# Mutating a minibinder against a SnoaL-like protein

The target is a SnoaL-like protein from Nocardiopsaceae.

Target sequence: MNESALPAHRDPAEAARELFRRHTAALAARDLDRVVANYEEDAVIVRFDTVARGRAEIRAFFDRYLALDPEPRAAVAVNVTEDVVTYHVRLRLDGEPVDGFGTLVLRNGRFWRQTAAFVPAVIAGSGDSRRGPAH

Starting minibinder: GIREYLERLREIRELAAGASDEEKRIYGFQASGVALGALDFVRDEPGEVTRRELEELVDEVEYLAEAADNGILRMLARKLEELRSRVR

The two are predicted to dock like this:
């Protein structure tokens, strides 16, 4: 077992949430070493347009992602099991509002498989969270 | 090379011609993957890309961005244009 930060401290699902939070924090800090450390050595990230296999390709994948100047805005939904995270996040890529969707499968306390996709913000005109139910 | 990305974007443009708004959004999503791959290629291999080829690429991405009303394509066109000084 080659685990950097995810012993099952209390609840395995909570540990999965903590890894996801740590991962998003590493991305926000633009710390590629910490980002890559969250992945297994043989991890795979797959998008509809590309595949990254192993840590070297995953590092390049995230270097390219960071070059798009991502600015996280919200974790719209995150649901977990002991070893799966599914997420819907809102961010900006070079100022453009984007929804990101994905799934992460954990192994040995790290990400082993990931799917990901970006789409234009799916709720146009409702991205303003200040419009709550006070209508 | 870069001309493969151009060919794929042009094929998508042809599929989108006459398509419904909903279908155009789907084609816009497909194009965004191609355009992102093209951006990666230009960043990695700028010496393999001429300014004319980059202009053609930007034109195709901008056309599809407008046709599909796709903000990711608009952003990618802007990122591609930023690389103009790095290509041949």
């Amino acid at each position: 077992m080659n685990e950097s930060a995810l012993p099952a401290h209390r609840d395995p699902a909570e540990a999965a949430r903590e890894l996801f939070r740590r991962h998003t924090a590493a991305l926000a800090a633009r710390d590629l070493d910490r980002v890559v450390a969250n992945y297994e050595e043989d991890a795979v990230i797959v998008r509809f347009d590309t595949v990254a296999r192993g840590r070297a390709e995953i590092r390049a994948f995230f270097d390219r992602y960071l070059a798009l100047d991502p600015e996280p805005r919200a974790a719209v939904a995150v649901n977990v099991t002991e070893d799966v995270v599914t997420y819907h996040v809102r961010l900006r890529l070079d100022g453009e509002p984007v929804d990101g969707f994905g799934t992460l499968v954990l192994r040995n306390g790290r990400f082993w498989r990931q799917t990901a996709a970006f789409v234009p913000a799916v709720i146009a005109g409702s991205g303003d969270s200040r419009r709550g139910p006070a209508h | 090379g870069i001309r493969e990305y151009l060919e794929r974007l042009r094929e998508i443009r042809e599929l989108a011609a006459g398509a419904s708004d909903e279908e155009k959004r789907i084609y816009g999503f497909q194009a965004s993957g191609v355009a992102l791959g093209a951006l990666d290629f230009v960043r990695d291999e700028p010496g393999e890309v001429t300014r004319r080829e980059l202009e053609e690429l930007v034109d195709e991405v901008e056309y599809l961005a407008e046709a599909a009303d796709n903000g990711i394509l608009r952003m990618l066109a802007r990122k591609l244009e930023e690389l103009r000084s790095r290509v041949r």

All structures and binding effects described here come from computation, not from measurement.

## The loop before helix 4 and the face of helix 2

N70→E gives a large predicted loss against the starting design. The binder's N70 sits in the loop before helix 4 and only grazes the target's P120. With glutamate there, the model cannot place the binder with confidence. A longer, charged side chain may be a poor neighbor for a nonpolar proline ring, though so faint a contact hardly explains the size of the effect.

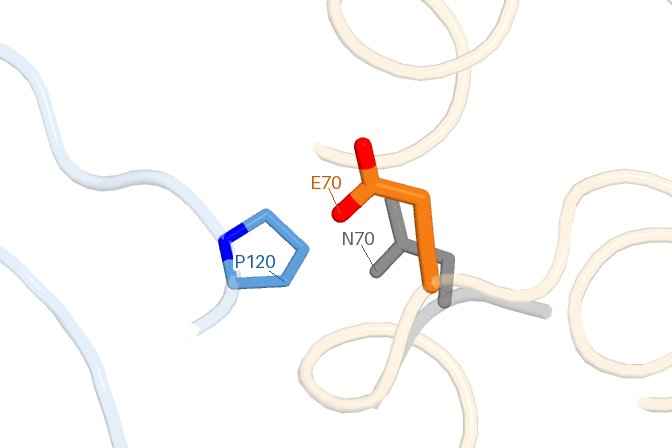
N70→E overlaid on the earlier pose near target P120, with the old side chain in gray, the new one in orange and target residues in blue. Only one of the repeated predictions is pictured each time, with dashes for its possible hydrogen bonds; the text goes by what most predictions agree on, which may be fewer bonds.

With D44→W, the predicted loss is also large. D44, on the binder's helix 2, forms a salt bridge with the target's R64, and the mutant has no reliable pose. Tryptophan can stack against arginine, but here it presumably cannot make up for the missing negative charge.

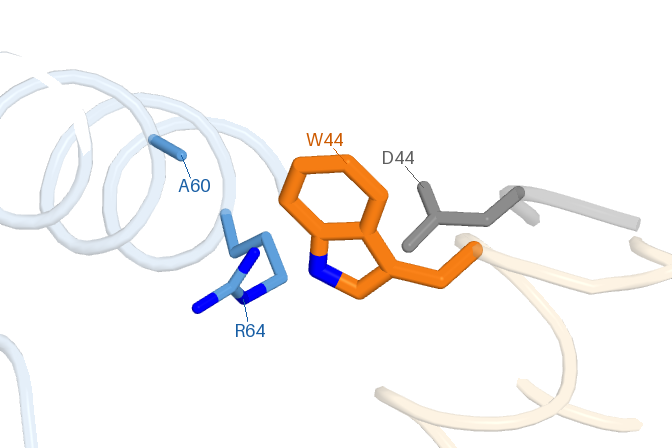
D44→W with target A60 and R64.

F29→I + L36→P brings a large predicted loss and leaves the docking uncertain. Both positions are on the binder's helix 2, where F29 packs against the target's F48 and V119, and L36 against its R47. Isoleucine gives up the aromatic ring, while proline removes a backbone hydrogen bond donor and tends to kink a helix. Either could be responsible.

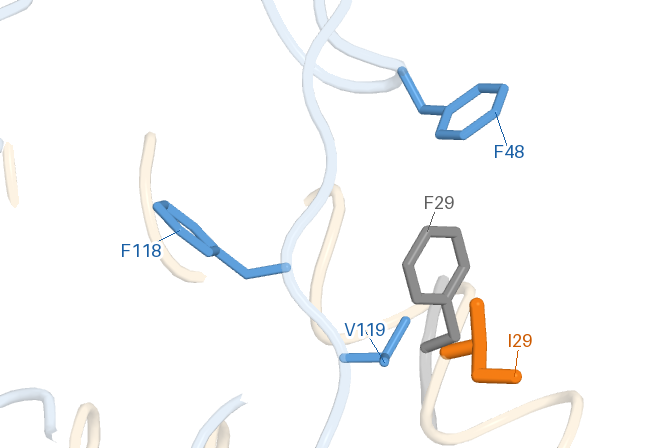
F29→I overlaid on the earlier pose, with target F48, F118 and V119.

R51→K leaves predicted binding essentially unchanged. Neither side chain makes a lasting target contact from this spot on the binder's helix 3, and the positive charge is preserved. The starting design remains the running best.

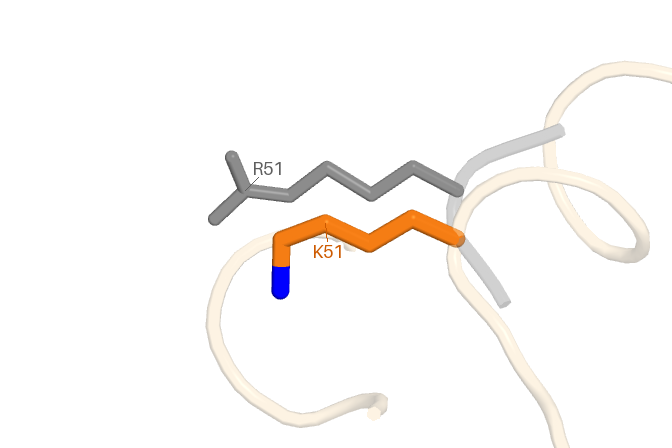
R51→K, with no target residue near enough to show.

For F29→Y + G33→K, the model predicts a large loss and settles on no dependable pose. Tyrosine adds a hydroxyl to the binder ring that lies against the target's F48 and V119. One helical turn along, lysine replaces a glycine that just brushes the target's D49. Lysine might look like a partner for that aspartate, but it is long, and the target's R47 is also nearby. The two mutations cannot be judged separately.

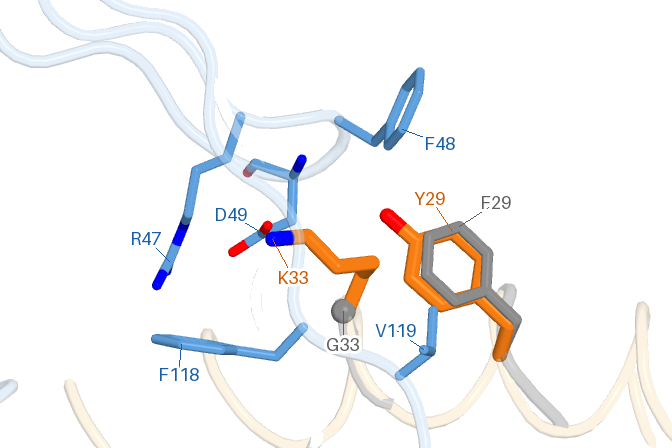
F29→Y + G33→K overlaid on the earlier pose, with target R47, F48, D49, F118 and V119.

G37→S + E60→I yields a predicted gain. The binder's G37, on helix 2, has no steady contact, whereas serine hydrogen-bonds to both the backbone and the side chain of the target's D49. A small hydroxyl is well suited to an aspartate in a loop, where backbone groups are often free to pair. Binder position 60, on helix 3, stays out of contact before and after. Serine is therefore the likelier contributor, though it is not tested alone. Both mutations go into the running best.

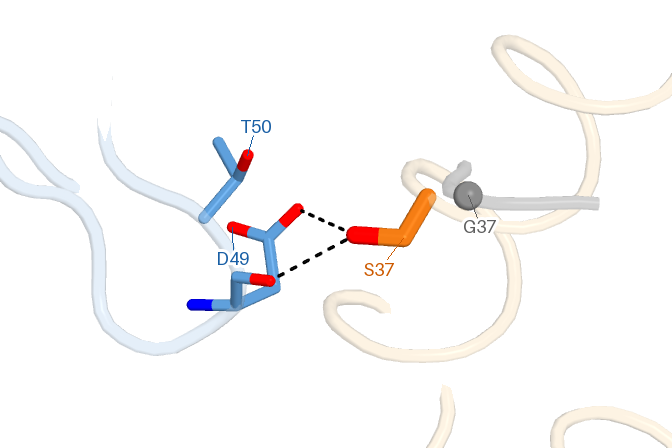
G37→S with target D49 and T50.

## The charged and nonpolar contacts of helices 2 and 4

D40→S + R78→M produces a large predicted loss. In the running best, D40 on helix 2 forms a salt bridge with the target's R47 and rests against its R64. On helix 4, the binder's R78 holds the target's D94 through a salt bridge and a hydrogen bond to its backbone. The mutant has no trustworthy pose, plausibly because charge pairing is removed from both helices at once.

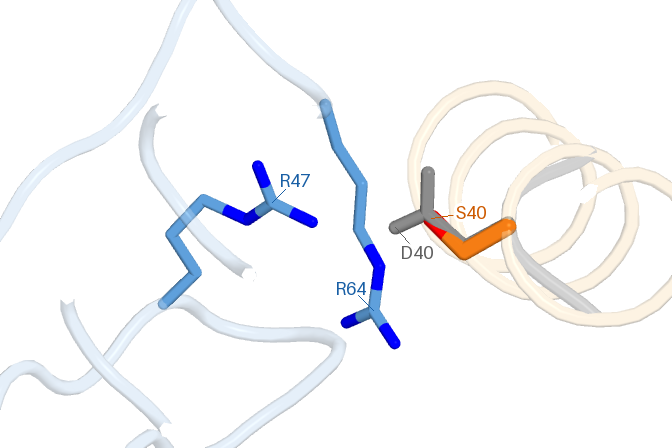
D40→S overlaid on the earlier pose, with target R47 and R64.

A large predicted loss also follows N70→L + R78→N, again with the binder's placement unresolved. Leucine offers a nonpolar surface to the target's P120, but it gives up the polar group with which asparagine could stabilize the binder's loop. At binder position 78, asparagine lacks the reach and charge that arginine brings to the target's D94. Both positions have now changed in other losing mutants, so either may contribute.

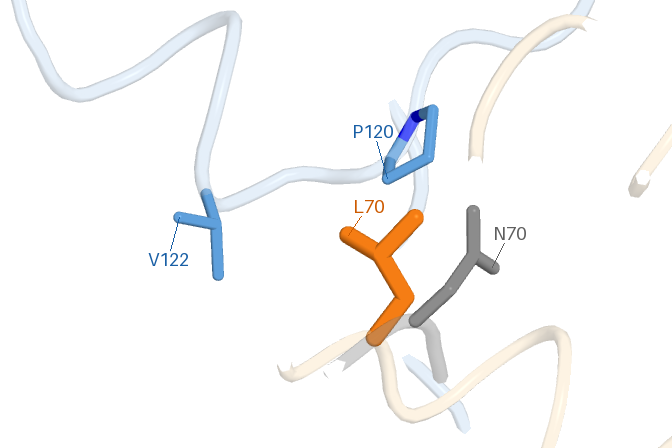
N70→L with target P120 and V122.

L36→I + R43→K comes out as a large predicted loss, conservative as it looks. On the binder's helix 2, L36 leans on the target's R47, and R43 only skims its R64 and A67. No convincing pose emerges for the mutant. Isoleucine branches closer to the backbone than leucine and may fit the helix less well, but these contacts do not really account for the result.

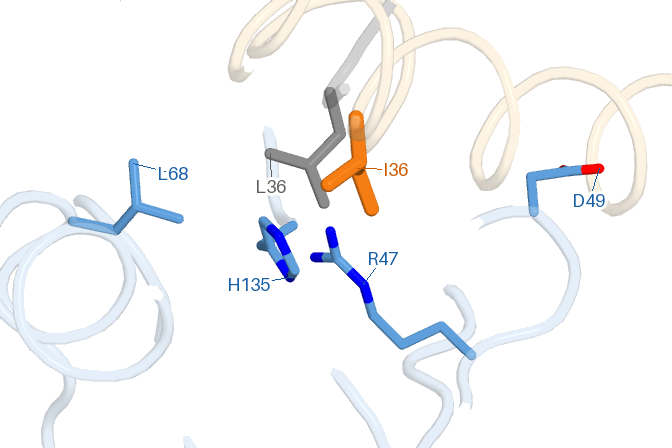
L36→I with target R47, D49, L68 and H135.

F29→L + D44→N registers a large predicted loss. The binder's L29 still reaches the target's V119 but no longer its F48, and the neutral N44 lets go of the target's R64. Although the binder's D40 picks up a salt bridge to R64, its L36 leaves the target's R47 and its S37 loses the hydrogen bond to the backbone of target D49. Helix 2 appears to loosen along its length, consistent with a need for the ring at 29, the acid at 44, or both.

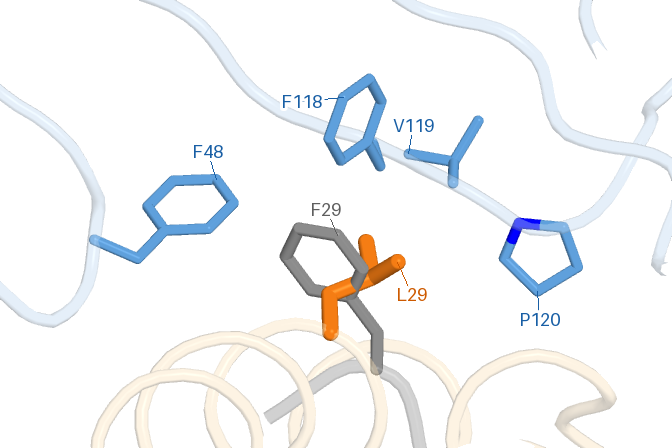
F29→L with target F48, F118, V119 and P120.

L39→F + R43→Y delivers a large predicted gain. These binder residues lie a turn apart on helix 2, and both originally make only glancing contact. F39 now packs against the target's L68, while Y43 lies across the target's D63, R64 and A67 and hydrogen-bonds to D63. The rings probably fill out a loose fit against this target helix, and tyrosine also removes a positive charge from beside R64.

Elsewhere, the binder's D40 and R74 gain salt bridges to the target's R64 and E96 respectively, and the binder's M75 joins the packing on L68. The credit belongs to the pair, and both mutations are carried into the running best.

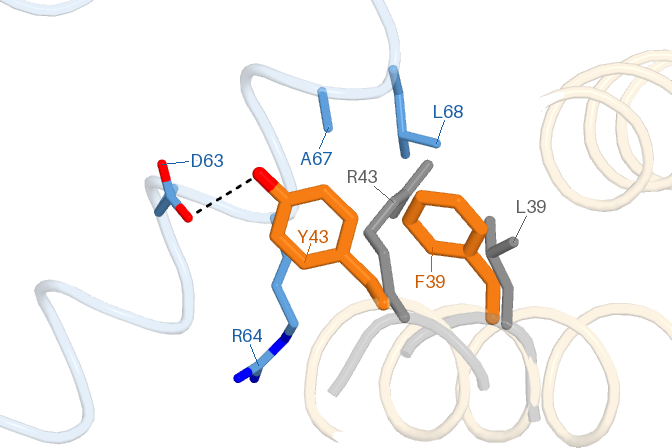
L39→F + R43→Y with target D63, R64, A67 and L68.

## Around the target's strands and neighboring loops

L36→E + I72→M results in a predicted loss. The binder's E36 forms a salt bridge with the target's R47, but the binder's D40 loses its own, so the arginine merely changes partners. On helix 4, I72 packs into the target's nonpolar patch of V98, F118, V119 and P120. Methionine trades V119 for the target's L93, and its flexible chain may fill the patch less snugly. Either change could carry the cost.

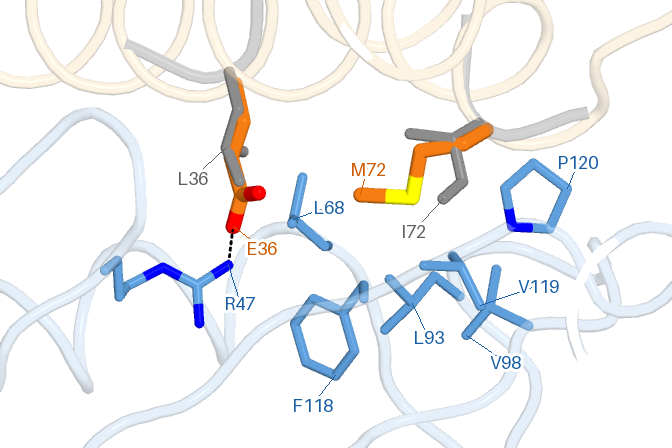
L36→E + I72→M with target R47, L68, L93, V98, F118, V119 and P120.

With N70→A + R74→Y, the predicted loss is large. The binder's A70 does pack against the target's P120, but Y74 on helix 4 finds no stable contact to replace the arginine's salt bridge with the target's E96. The binder's I72 also slips off the target's V119. The missing charge pair, an altered loop, or both could explain the outcome.

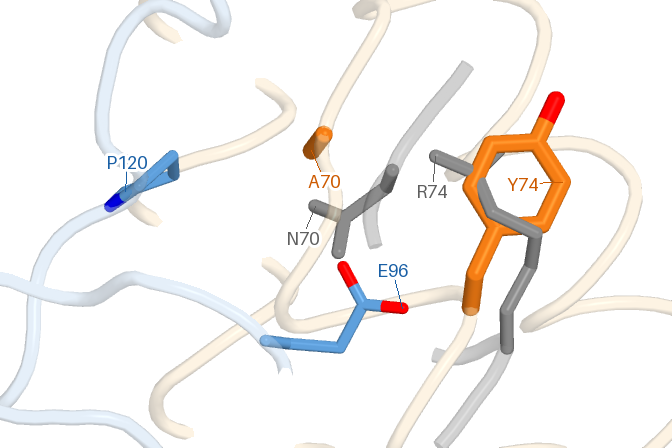
N70→A + R74→Y with target E96 and P120.

I72→M + K79→L incurs a large predicted loss. This time the binder's M72 keeps only the target's F118 and P120. K79, further along helix 4, normally uses both parts of its side chain: the hydrocarbon stem packs on the target's L68 and D94, while the amine pairs with its D69 and hydrogen-bonds to the backbone of its A67. Leucine retains only the packing on D94.

The binder's R74 and R78 also lose their salt bridges to the target's E96, and its M75 leaves target L68. New packing of binder D44 on target R64 and binder M75 on target D94 does not appear to compensate for a disturbed helix 4.

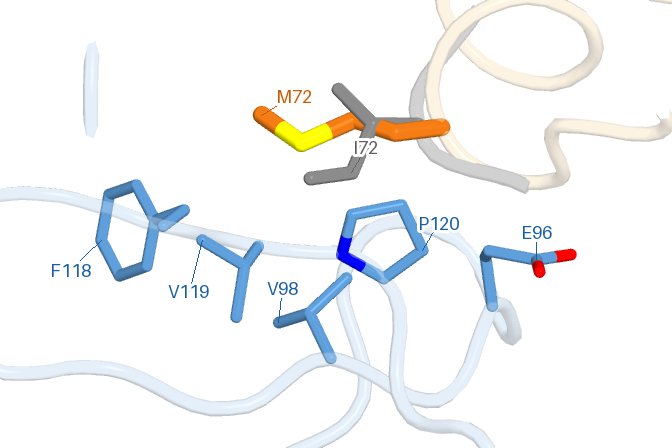
I72→M with target E96, V98, F118, V119 and P120.

## Helix 3, helix 2 and the loop beside target P120

E66→K makes no appreciable predicted difference, despite reversing a charge. This position on the binder's helix 3 has no persistent target contact with either side chain, which probably explains the tolerance. The running best keeps E66.

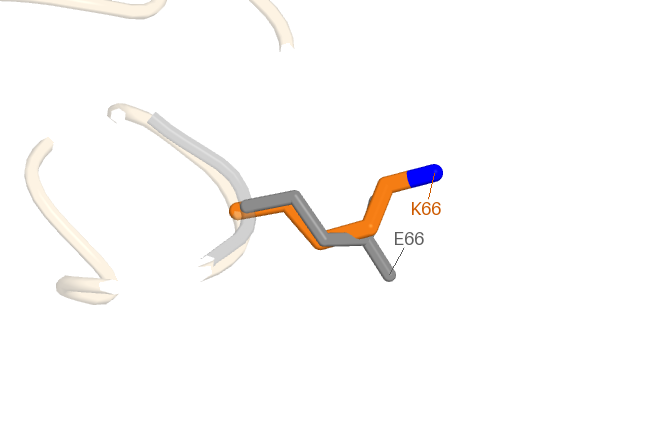
E66→K, with no target residue within drawing distance.

G33→N gives a predicted gain. Where the binder's glycine only brushes the target's D49, asparagine packs against its F48. The binder's L36 and D40 both lose contact with the target's R47, so those interactions seem dispensable in this setting. A modest, neutral side chain apparently uses space that glycine leaves empty. The earlier lysine at this position may have been too long, although it came paired with F29→Y. N33 joins the running best.

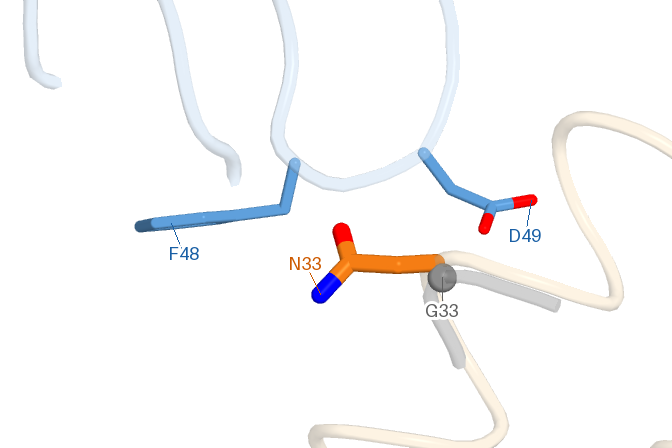
G33→N with target F48 and D49.

N70→K leads to a large predicted loss. In the running best, N70 now packs against the target's P120, which lysine scarcely reaches. The binder's I72 comes away from the target's F118 and V119, and its R74 from the target's E96. Helix 2 picks up packing, with binder F29, L36 and S37 on target P120, R47 and D49 respectively, but this does not offset the loss. Acidic, basic and nonpolar replacements at 70 have all featured in large predicted losses, suggesting that asparagine itself shapes the loop and helps seat helix 4.

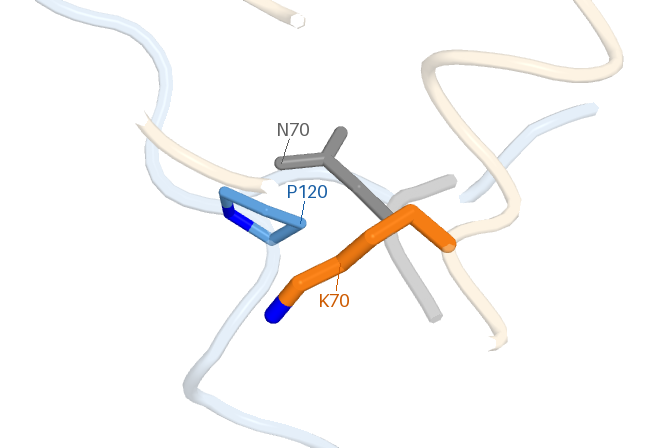
N70→K beside target P120.

## The whole interface

The best design overall carries G33→N + G37→S + L39→F + R43→Y + E60→I. It shows a large predicted gain over the start, and its interface is modelled with confidence.

Final minibinder: GIREYLERLREIRELAAGASDEEKRIYGFQASNVALSAFDFVYDEPGEVTRRELEELVDIVEYLAEAADNGILRMLARKLEELRSRVR

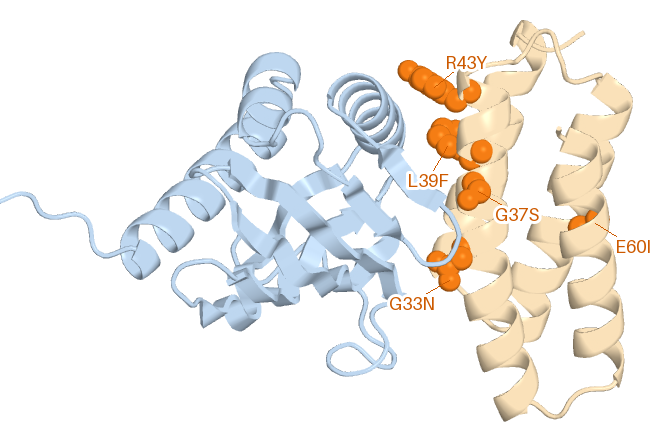
The final complex, with the target in pale blue, the binder in pale orange and the side chains that differ from the start as orange spheres.

On the binder's helix 2, the predictions favor aromatic rings at 39 and 43 against the target's D63, R64, A67 and L68, with the tyrosine hydroxyl reaching D63. Acids at binder positions 40 and 44 complement the target's R64. The target's F48–D49 loop is best served by phenylalanine at binder position 29, a modest neutral side chain at 33 and a small hydrogen bond donor at 37. The binder's R8, on helix 1, also forms a salt bridge to that aspartate.

On helix 4, they favor isoleucine at 72 against the target's V98, F118, V119 and P120, and methionine at 75 against its L68, L93 and E96. Long basic side chains at binder positions 74, 78 and 79 meet the target's acidic D69, D94 and E96. The binder's E82 remains near the like charge of target D94, a possible repulsion that goes untested.

The predictions argue against replacing the binder's N70, removing the charges that face the target's R64, D69, D94 and E96, or putting proline in helix 2. Mutants that change the binder's F29, L36 or I72 also fare worse, though each of these, like much of the evidence, involves paired mutations. The swaps at binder positions 51 and 66 matter little. The predicted gains come from designs that keep most existing contacts and build up helix 2 where it previously met the target only lightly or not at all.